The starting design is a nanobody directed at a DUF1905 domain-containing protein from Actinomycetota, and it meets the target with all three CDRs and part of its framework.

Target sequence: MPKFRAKIEAARGGGAFVSIPDDVVKKLGGRGRIAVESSIDGVPYRGSIVSMGAGPCLGVLKAIRAQLGKDVGDSVTVTVERDDRPRTVDVPEDLAVALRKAKARAAFDALSFSHQREHVQWIEEAKRAETRARRVTQTVEGLT

Starting nanobody: EVQLVESGGGLVQAGGSLRLSCVASGIIDDDMVLAWYRQPPGNERDWVATIHQELTMYADSVKGRFTVSRDNAKNTLYLQMNSLEPEDTATYYCWDLDRKIWGQGTLVTVSS

The predicted pose of the binder on its target:
């Protein structure tokens, strides 16, 4: 499991990241986007190393920086390993039924993990049953 | 199938600005890796900018002048191009890494 020290850097336009050493990227394999299971100062973080054009980077989200008590300019210890596990989202029963009725379950499953998770979170955030039903309908309609 | 459609290209004088749009026919979200590339006449397609979650990254040739952004509610990726130079003349493409699809391209011509 690759382990290295890195400094948190500011991205132009916003956001923070750590650069991934070339030897670590070679050990992980892949191009463009490498899904990883990582830790930053022991805080677990499932993310992606992105290397399209720029050098390979792992974003350090604002929420993660808050959890660490660190920010741009601070050093961290990073571990990464390739995350080849199938990604799954617990699809609530009302969404599952609606997807099946519209023959859209395959389209939903083809979305990225975080795309699927965003839909489910949006639906589950609804406080009223009417709002939840509307969000389920809108989610299914957006998949066509 | 999801499609990407770029717009906003055109003829502009050096020093001018343009804002490109890339509208997806499907959902985009923060976890996707979305990018702008450009292909100058007679050359290969070059990377311009990438956006992923809170992170934006730029080619050295455009940093400080170009800004990538997105509006997930409108399924749209943007490229704001300021202080344009003749060397920025190219067909600009958006790229969706998660779906592995390109847009059709929009031509930007910068005259001196």
């Amino acid at each position: 499991m690759p382990k290295f020290r890195a400094k948190i850097e500011a991205a132009r336009g916003g956001g923070a990241f750590v650069s991934i050493p070339d030897d670590v990227v070679k050990k992980l394999g892949g191009r463009g986007r490498i899904a990883v299971e990582s830790s930053i100062d022991g805080v677990p973080y499932r993310g992606s190393i992105v290397s399209m054009g720029a050098g390979p980077c792992l974003g350090v989200l604002k929420a993660i920086r808050a959890q660490l008590g660190k920010d741009v300019g601070d050093s961290v210890t990073v571990t990464v390993e390739r995350d080849d596990r199938p990604r799954t989202v617990d699809v609530p029963e009302d969404l599952a039924v609606a997807l099946r009725k519209a023959k859209a379950r395959a389209a939903f499953d083809a979305l990225s993990f975080s795309h699927q998770r965003e839909h489910v979170q949006w639906i589950e955030e609804a406080k009223r049953a009417e709002t939840r039903a509307r969000r389920v309908t809108q989610t299914v309609e957006g998949l066509t | 199938e999801v499609q990407l459609v770029e717009s906003g290209g055109g003829l502009v004088q050096a020093g001018g600005s343009l804002r490109l749009s890339c509208v997806a026919s499907g959902i985009i979200d923060d976890d996707m890796v979305l990018a702008w590339y450009r292909q100058p006449p007679g050359n290969e397609r070059d990377w311009v900018a990438t956006i992923h979650q809170e992170l934006t990254m730029y080619a050295d040739s455009v940093k400080g002048r170009f800004t990538v952004s997105r509006d997930n509610a409108k399924n749209t990726l943007y490229l704001q191009m300021n202080s344009l130079e003749p060397e920025d003349t190219a067909t600009y493409y958006c790229w969706d890494l998660d779906r592995k699809i390109w847009g059709q391209g929009t031509l930007v011509t910068v005259s001196s």

Numbering runs sequentially along each chain, without an antibody scheme. The binder's CDR2 lies across the target's Ala11, Arg12, Phe17, Val50 and Leu61, while binder Tyr37, Trp47, Trp95 and Leu97 gather around target Met52. Binder Asp31 and Asp98 form salt bridges with target Arg33, and the start of CDR1 rests against target His115. Every structure and effect on binding described here comes from computation, not experiment.

The first round, D31N, is predicted to be neutral. Binder Asn31 gives up the salt bridge to target Arg33 but keeps its backbone hydrogen bond to that residue, so the negative charge appears dispensable.

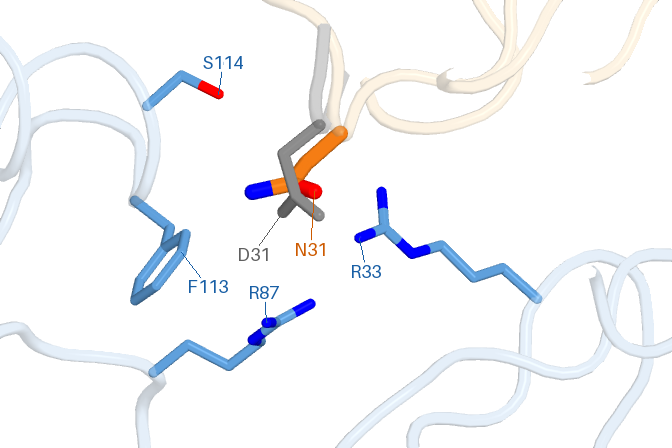
D31N beside target Arg33 and Arg87, with the old side chain gray, the new one orange and target residues blue. In every panel, a dashed line is a polar contact in that particular model; the discussion ignores those that don't recur across predictions.

I28T/D29F leaves predicted binding about the same. Both CDR1 positions lose touch with target His115, which Ile28 only grazed. Elsewhere, new CDR2 contacts with target Gly13, Gly15 and Met52 may offset losses at Val50 and Met52.

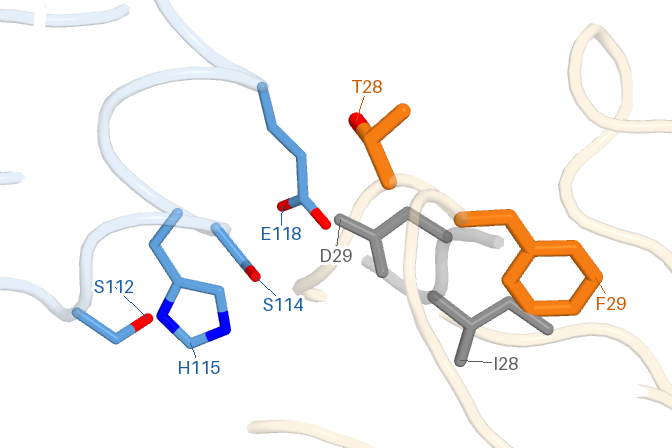
I28T/D29F near target Ser114, His115 and Glu118.

D29G is expected neither to help nor to hurt. Removing the side chain ends its contact with target His115, while binder Asp31 picks up salt bridges to target Arg87 and Arg117. The His115 contact seems easy to replace.

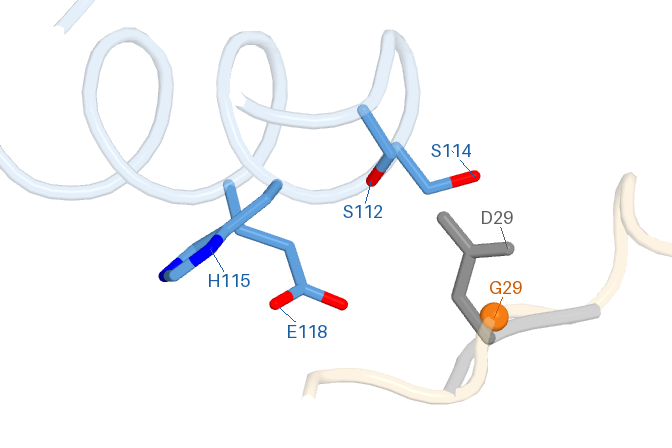
D29G near target Ser112, His115 and Glu118.

With L97Y, predicted binding is weaker. Binder Leu97 in CDR3 fits against target Arg33 and Met52, whereas tyrosine only brushes Ser51. Binder Trp95 also loses target Met52, and His52 loses target Val50, suggesting that the larger ring disturbs this hydrophobic patch.

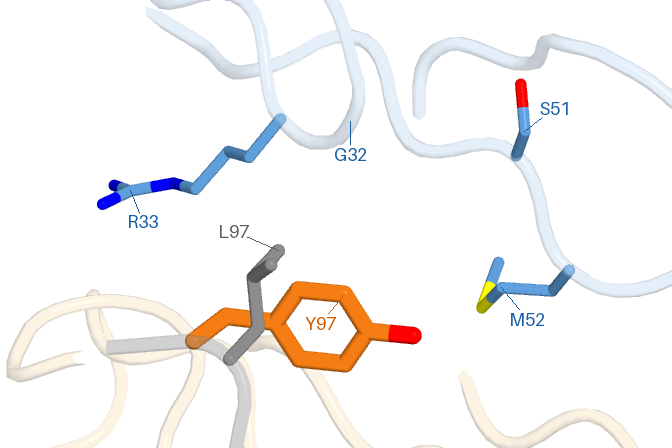
L97Y with target Gly32, Arg33, Ser51 and Met52.

D31Y makes no appreciable difference to predicted binding. The tyrosine keeps the backbone hydrogen bond and trades the salt bridge for packing against target Arg33 and Arg87, a common arrangement for aromatic rings and arginines. Contacts with target Ala11, Val50 and Met52 slip elsewhere, perhaps cancelling any gain.

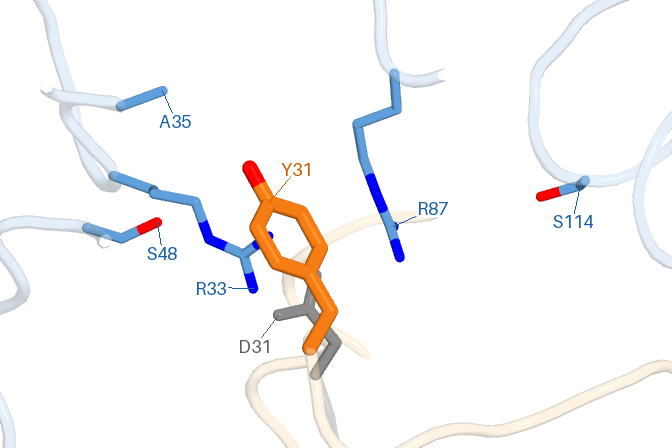
D31Y among target Arg33, Ser48 and Arg87.

The I28L/M32E round is neutral in the model. Binder Leu28 makes no lasting contact, while Glu32 exchanges a faint touch on target Arg33 for a salt bridge to Arg117. Binder Asp31 also pairs with target Arg87. These exposed ion pairs may add little because water competes for them, and the starting design remains the incumbent.

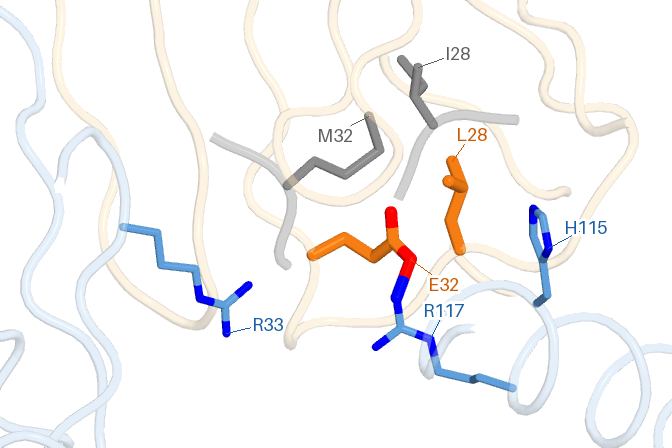
I28L/M32E near target Arg33, His115 and Arg117.

T56I is predicted to be beneficial and becomes the incumbent. In CDR2, binder Thr56 hydrogen bonds to the backbone of target Arg12. Ile56 instead lies against target Gly13 and forms backbone-to-backbone hydrogen bonds with Gly13 and Gly14. Glycines leave their main chain accessible, and a branched hydrophobic residue plausibly helps the two chains settle together.

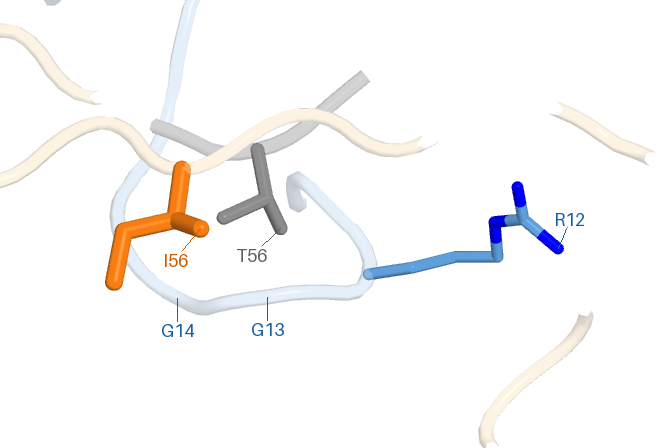
T56I alongside target Arg12, Gly13 and Gly14.

Q53W/I56Q is less likely to bind than the incumbent, by the model. Binder Trp53 touches target Leu61, just as glutamine does. Gln56 loses the backbone pairing and only skims target Ala11 through Gly13, while binder Met57 and Tyr58 lose their contacts with that stretch. Loosening there is a possible cause, but the two swaps are not separated.

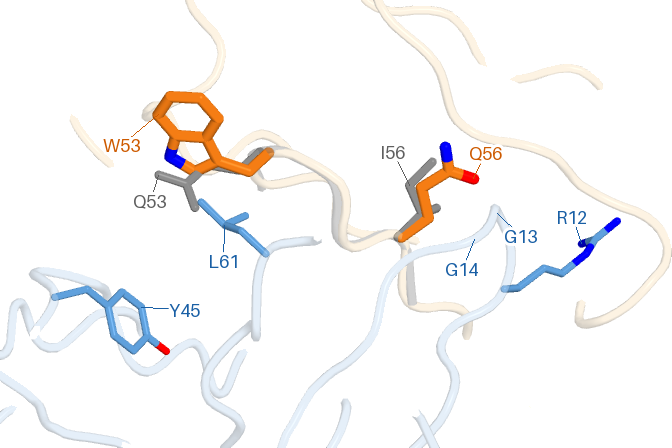
Q53W/I56Q with target Arg12, Gly13, Gly14 and Leu61.

I56M/M57F is expected to hurt, so Ile56 stays. Binder Met56 still touches target Gly13 but lacks the backbone hydrogen bonds. Phe57 retains target Phe17 and Ala54 and trades Ala11 for Cys57, and binder Tyr58 again leaves Gly13. Hydrophobic character alone does not seem enough at this pair of positions.

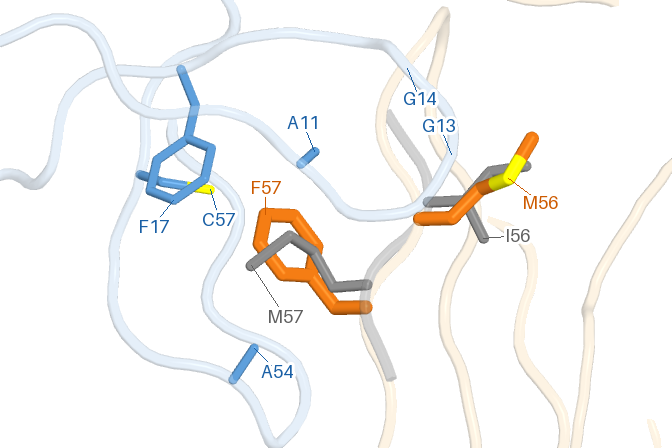
I56M/M57F with target Ala11, Gly13, Phe17 and Cys57.

Predicted binding is weaker with E54L/L97I. Binder Glu54 contacts target Leu61 and hydrogen bonds to the backbones of Gly15 and Lys62; leucine keeps none of this. Ile97 loses target Met52 and only brushes Gly32 and Arg33. Either loss could account for the result.

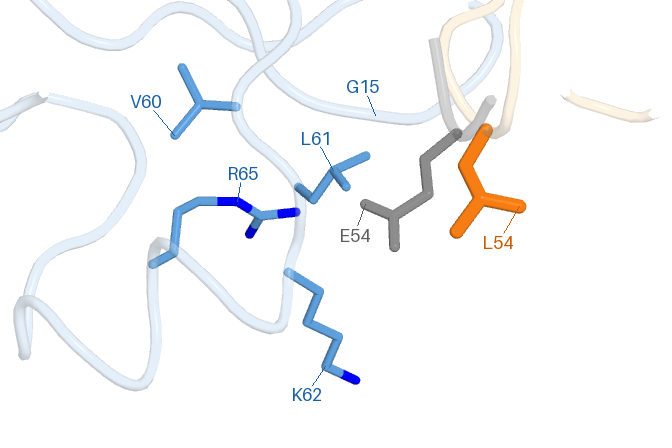
E54L near target Gly15, Leu61 and Lys62.

D31W/V33I is expected to help, and both swaps join the incumbent. Binder Trp31 preserves the backbone hydrogen bond to target Arg33 and replaces salt bridges with packing against Arg33, Gly47 and Arg87. Binder Ile33 keeps valine's contacts with target Arg33 and Val50, though not Met52. Greater buried surface may explain the gain, but tyrosine at 31 was neutral, and neither swap is tested alone.

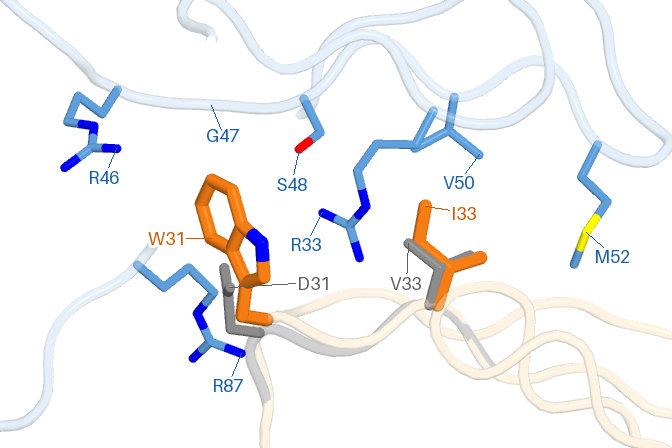
D31W/V33I among target Arg33, Gly47, Val50 and Arg87.

D29Y/M57L leaves the predicted strength of binding essentially unchanged. Binder Tyr29 exchanges salt bridges to target Arg87 and Arg117 for packing and a hydrogen bond to the backbone of Glu118. Leu57 sits more loosely than methionine against target Ala54 and Cys57. The effects may be small or may cancel, and neither swap is kept.

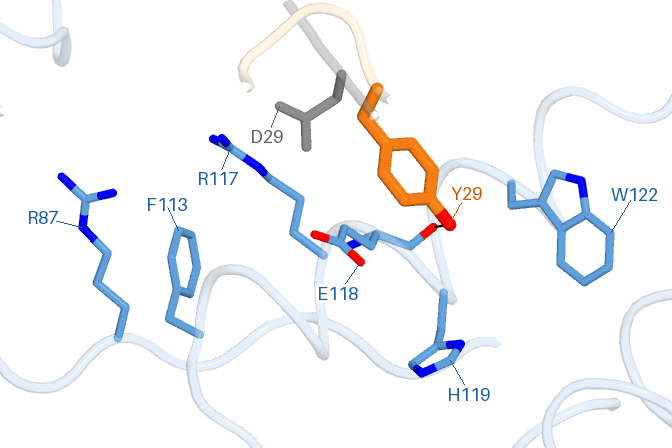
D29Y near target Arg87, Arg117 and Glu118.

I56E is also predicted to be neutral, and the incumbent stands. Glutamate loses isoleucine's backbone pairing with target Gly13 and Gly14, while binder Phe66 gains a backbone hydrogen bond to target Arg12 and Met57 reaches target Val50. The contacts do not fully explain this tolerance, which shows that the glycine pairing is not indispensable in the model.

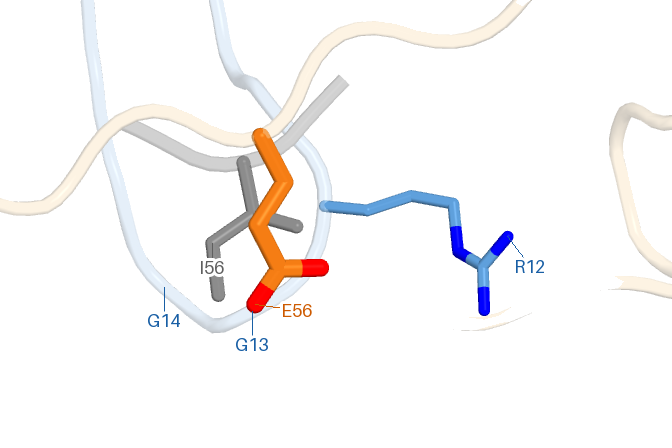
I56E alongside target Arg12, Gly13 and Gly14.

D29Y/T50W is more likely to bind, by the model, and becomes the incumbent. Binder Thr50 touches only target Met52. Tryptophan spans target Val50, Met52 and Cys57 and hydrogen bonds to the Met52 backbone, and binder Tyr37 and Trp47 regain contact with Met52. Tyr29 gives up aspartate's salt bridges and makes no lasting contact. Better filling of the hydrophobic patch by Trp50 is the likelier explanation, although that swap is not isolated.

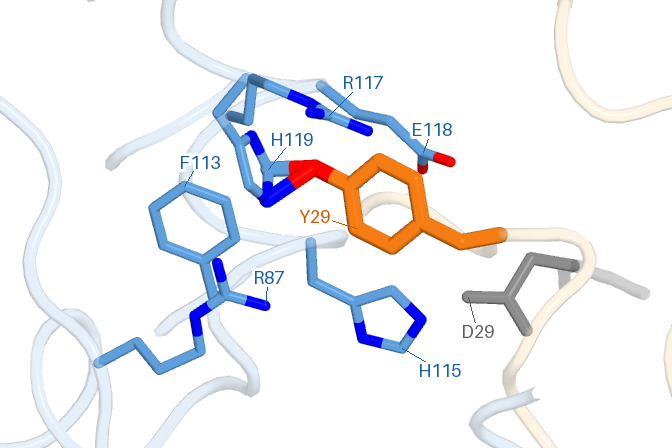
D29Y with target Arg87, His115, Arg117 and Glu118.

I27E/E54W is predicted to be deleterious. Binder position 27 goes from no lasting contact to a faint one with target Glu118. Trp54 loses both target Leu61 and the hydrogen bond to the Lys62 backbone, merely skimming Gly14 and Gly15. Binder Trp31 also shifts from target Arg33 toward Ser114 and Arg117, suggesting a wider change in seating.

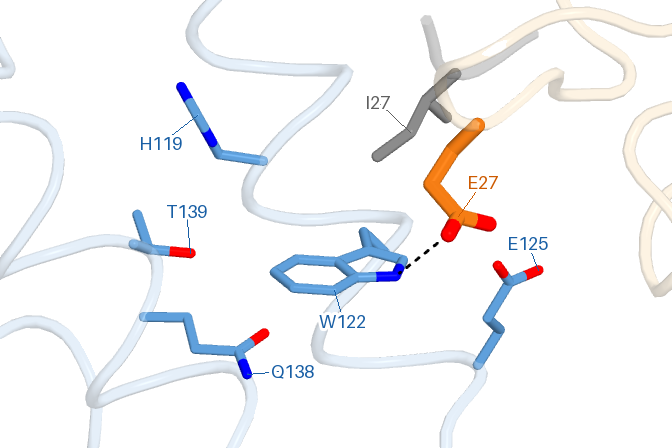
I27E near target His119, Trp122 and Glu125.

Y29L/E54P likewise gives weaker predicted binding. Binder Leu29 gains contacts with target Glu118 and Gln121, but Pro54 cannot make glutamate's hydrogen bond to Lys62 and only grazes Leu61. Binder Trp31 shifts as in the previous round. All three replacements of Glu54 lose that bond and fare worse, which implicates this position, though each comes with a second swap.

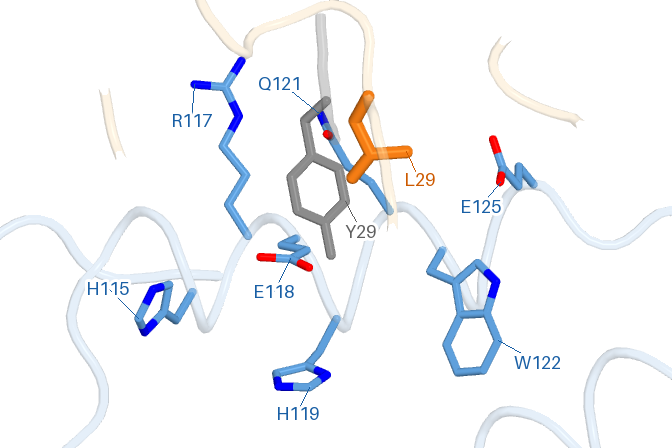
Y29L near target Arg117, Glu118 and Gln121.

The best design overall carries D29Y/D31W/V33I/T50W/T56I. Its predicted binding is far stronger than that of the start, and its interface is modelled with confidence.

Final nanobody: EVQLVESGGGLVQAGGSLRLSCVASGIIYDWMILAWYRQPPGNERDWVAWIHQELIMYADSVKGRFTVSRDNAKNTLYLQMNSLEPEDTATYYCWDLDRKIWGQGTLVTVSS

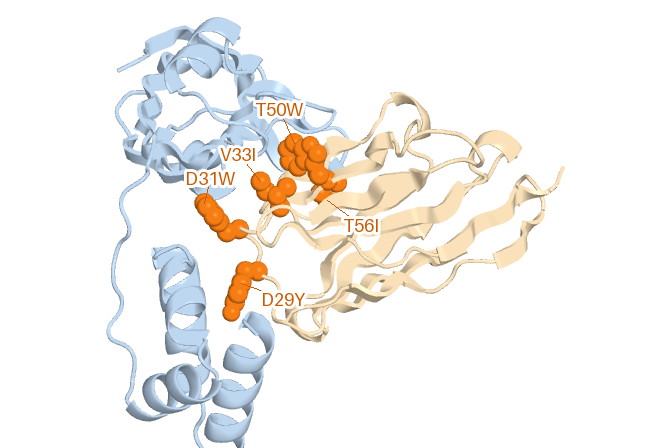
The final complex, with the target pale blue, the binder pale orange and the side chains that differ from the start as orange spheres.

The predictions favor a binder that encloses the target's hydrophobic patch at Val50, Met52 and Cys57. Trp50 covers it, supported by Ile33, Ala35, Tyr37, Trp47 and Leu97, with leucine preferred to a bulky ring at 97. At target Arg33, the favored arrangement is a backbone hydrogen bond and aromatic packing from binder Trp31, together with Ile33 and a salt bridge from Asp98. Along the target's glycine-rich stretch, isoleucine at binder position 56 is preferred to threonine, though glutamate is tolerated, and binder Leu55 and Met57 supply hydrophobic contact with target Phe17. Binder Glu54 is best kept for its reach to target Leu61 and the Lys62 backbone.

The predictions argue against tyrosine at binder position 97 and, less directly because the swaps are paired, against leucine, tryptophan or proline at 54 and glutamine or methionine at 56. Binder positions 28 and 29 appear permissive, and extra salt bridges from CDR1 to target Arg87 or Arg117 bring no clear predicted benefit.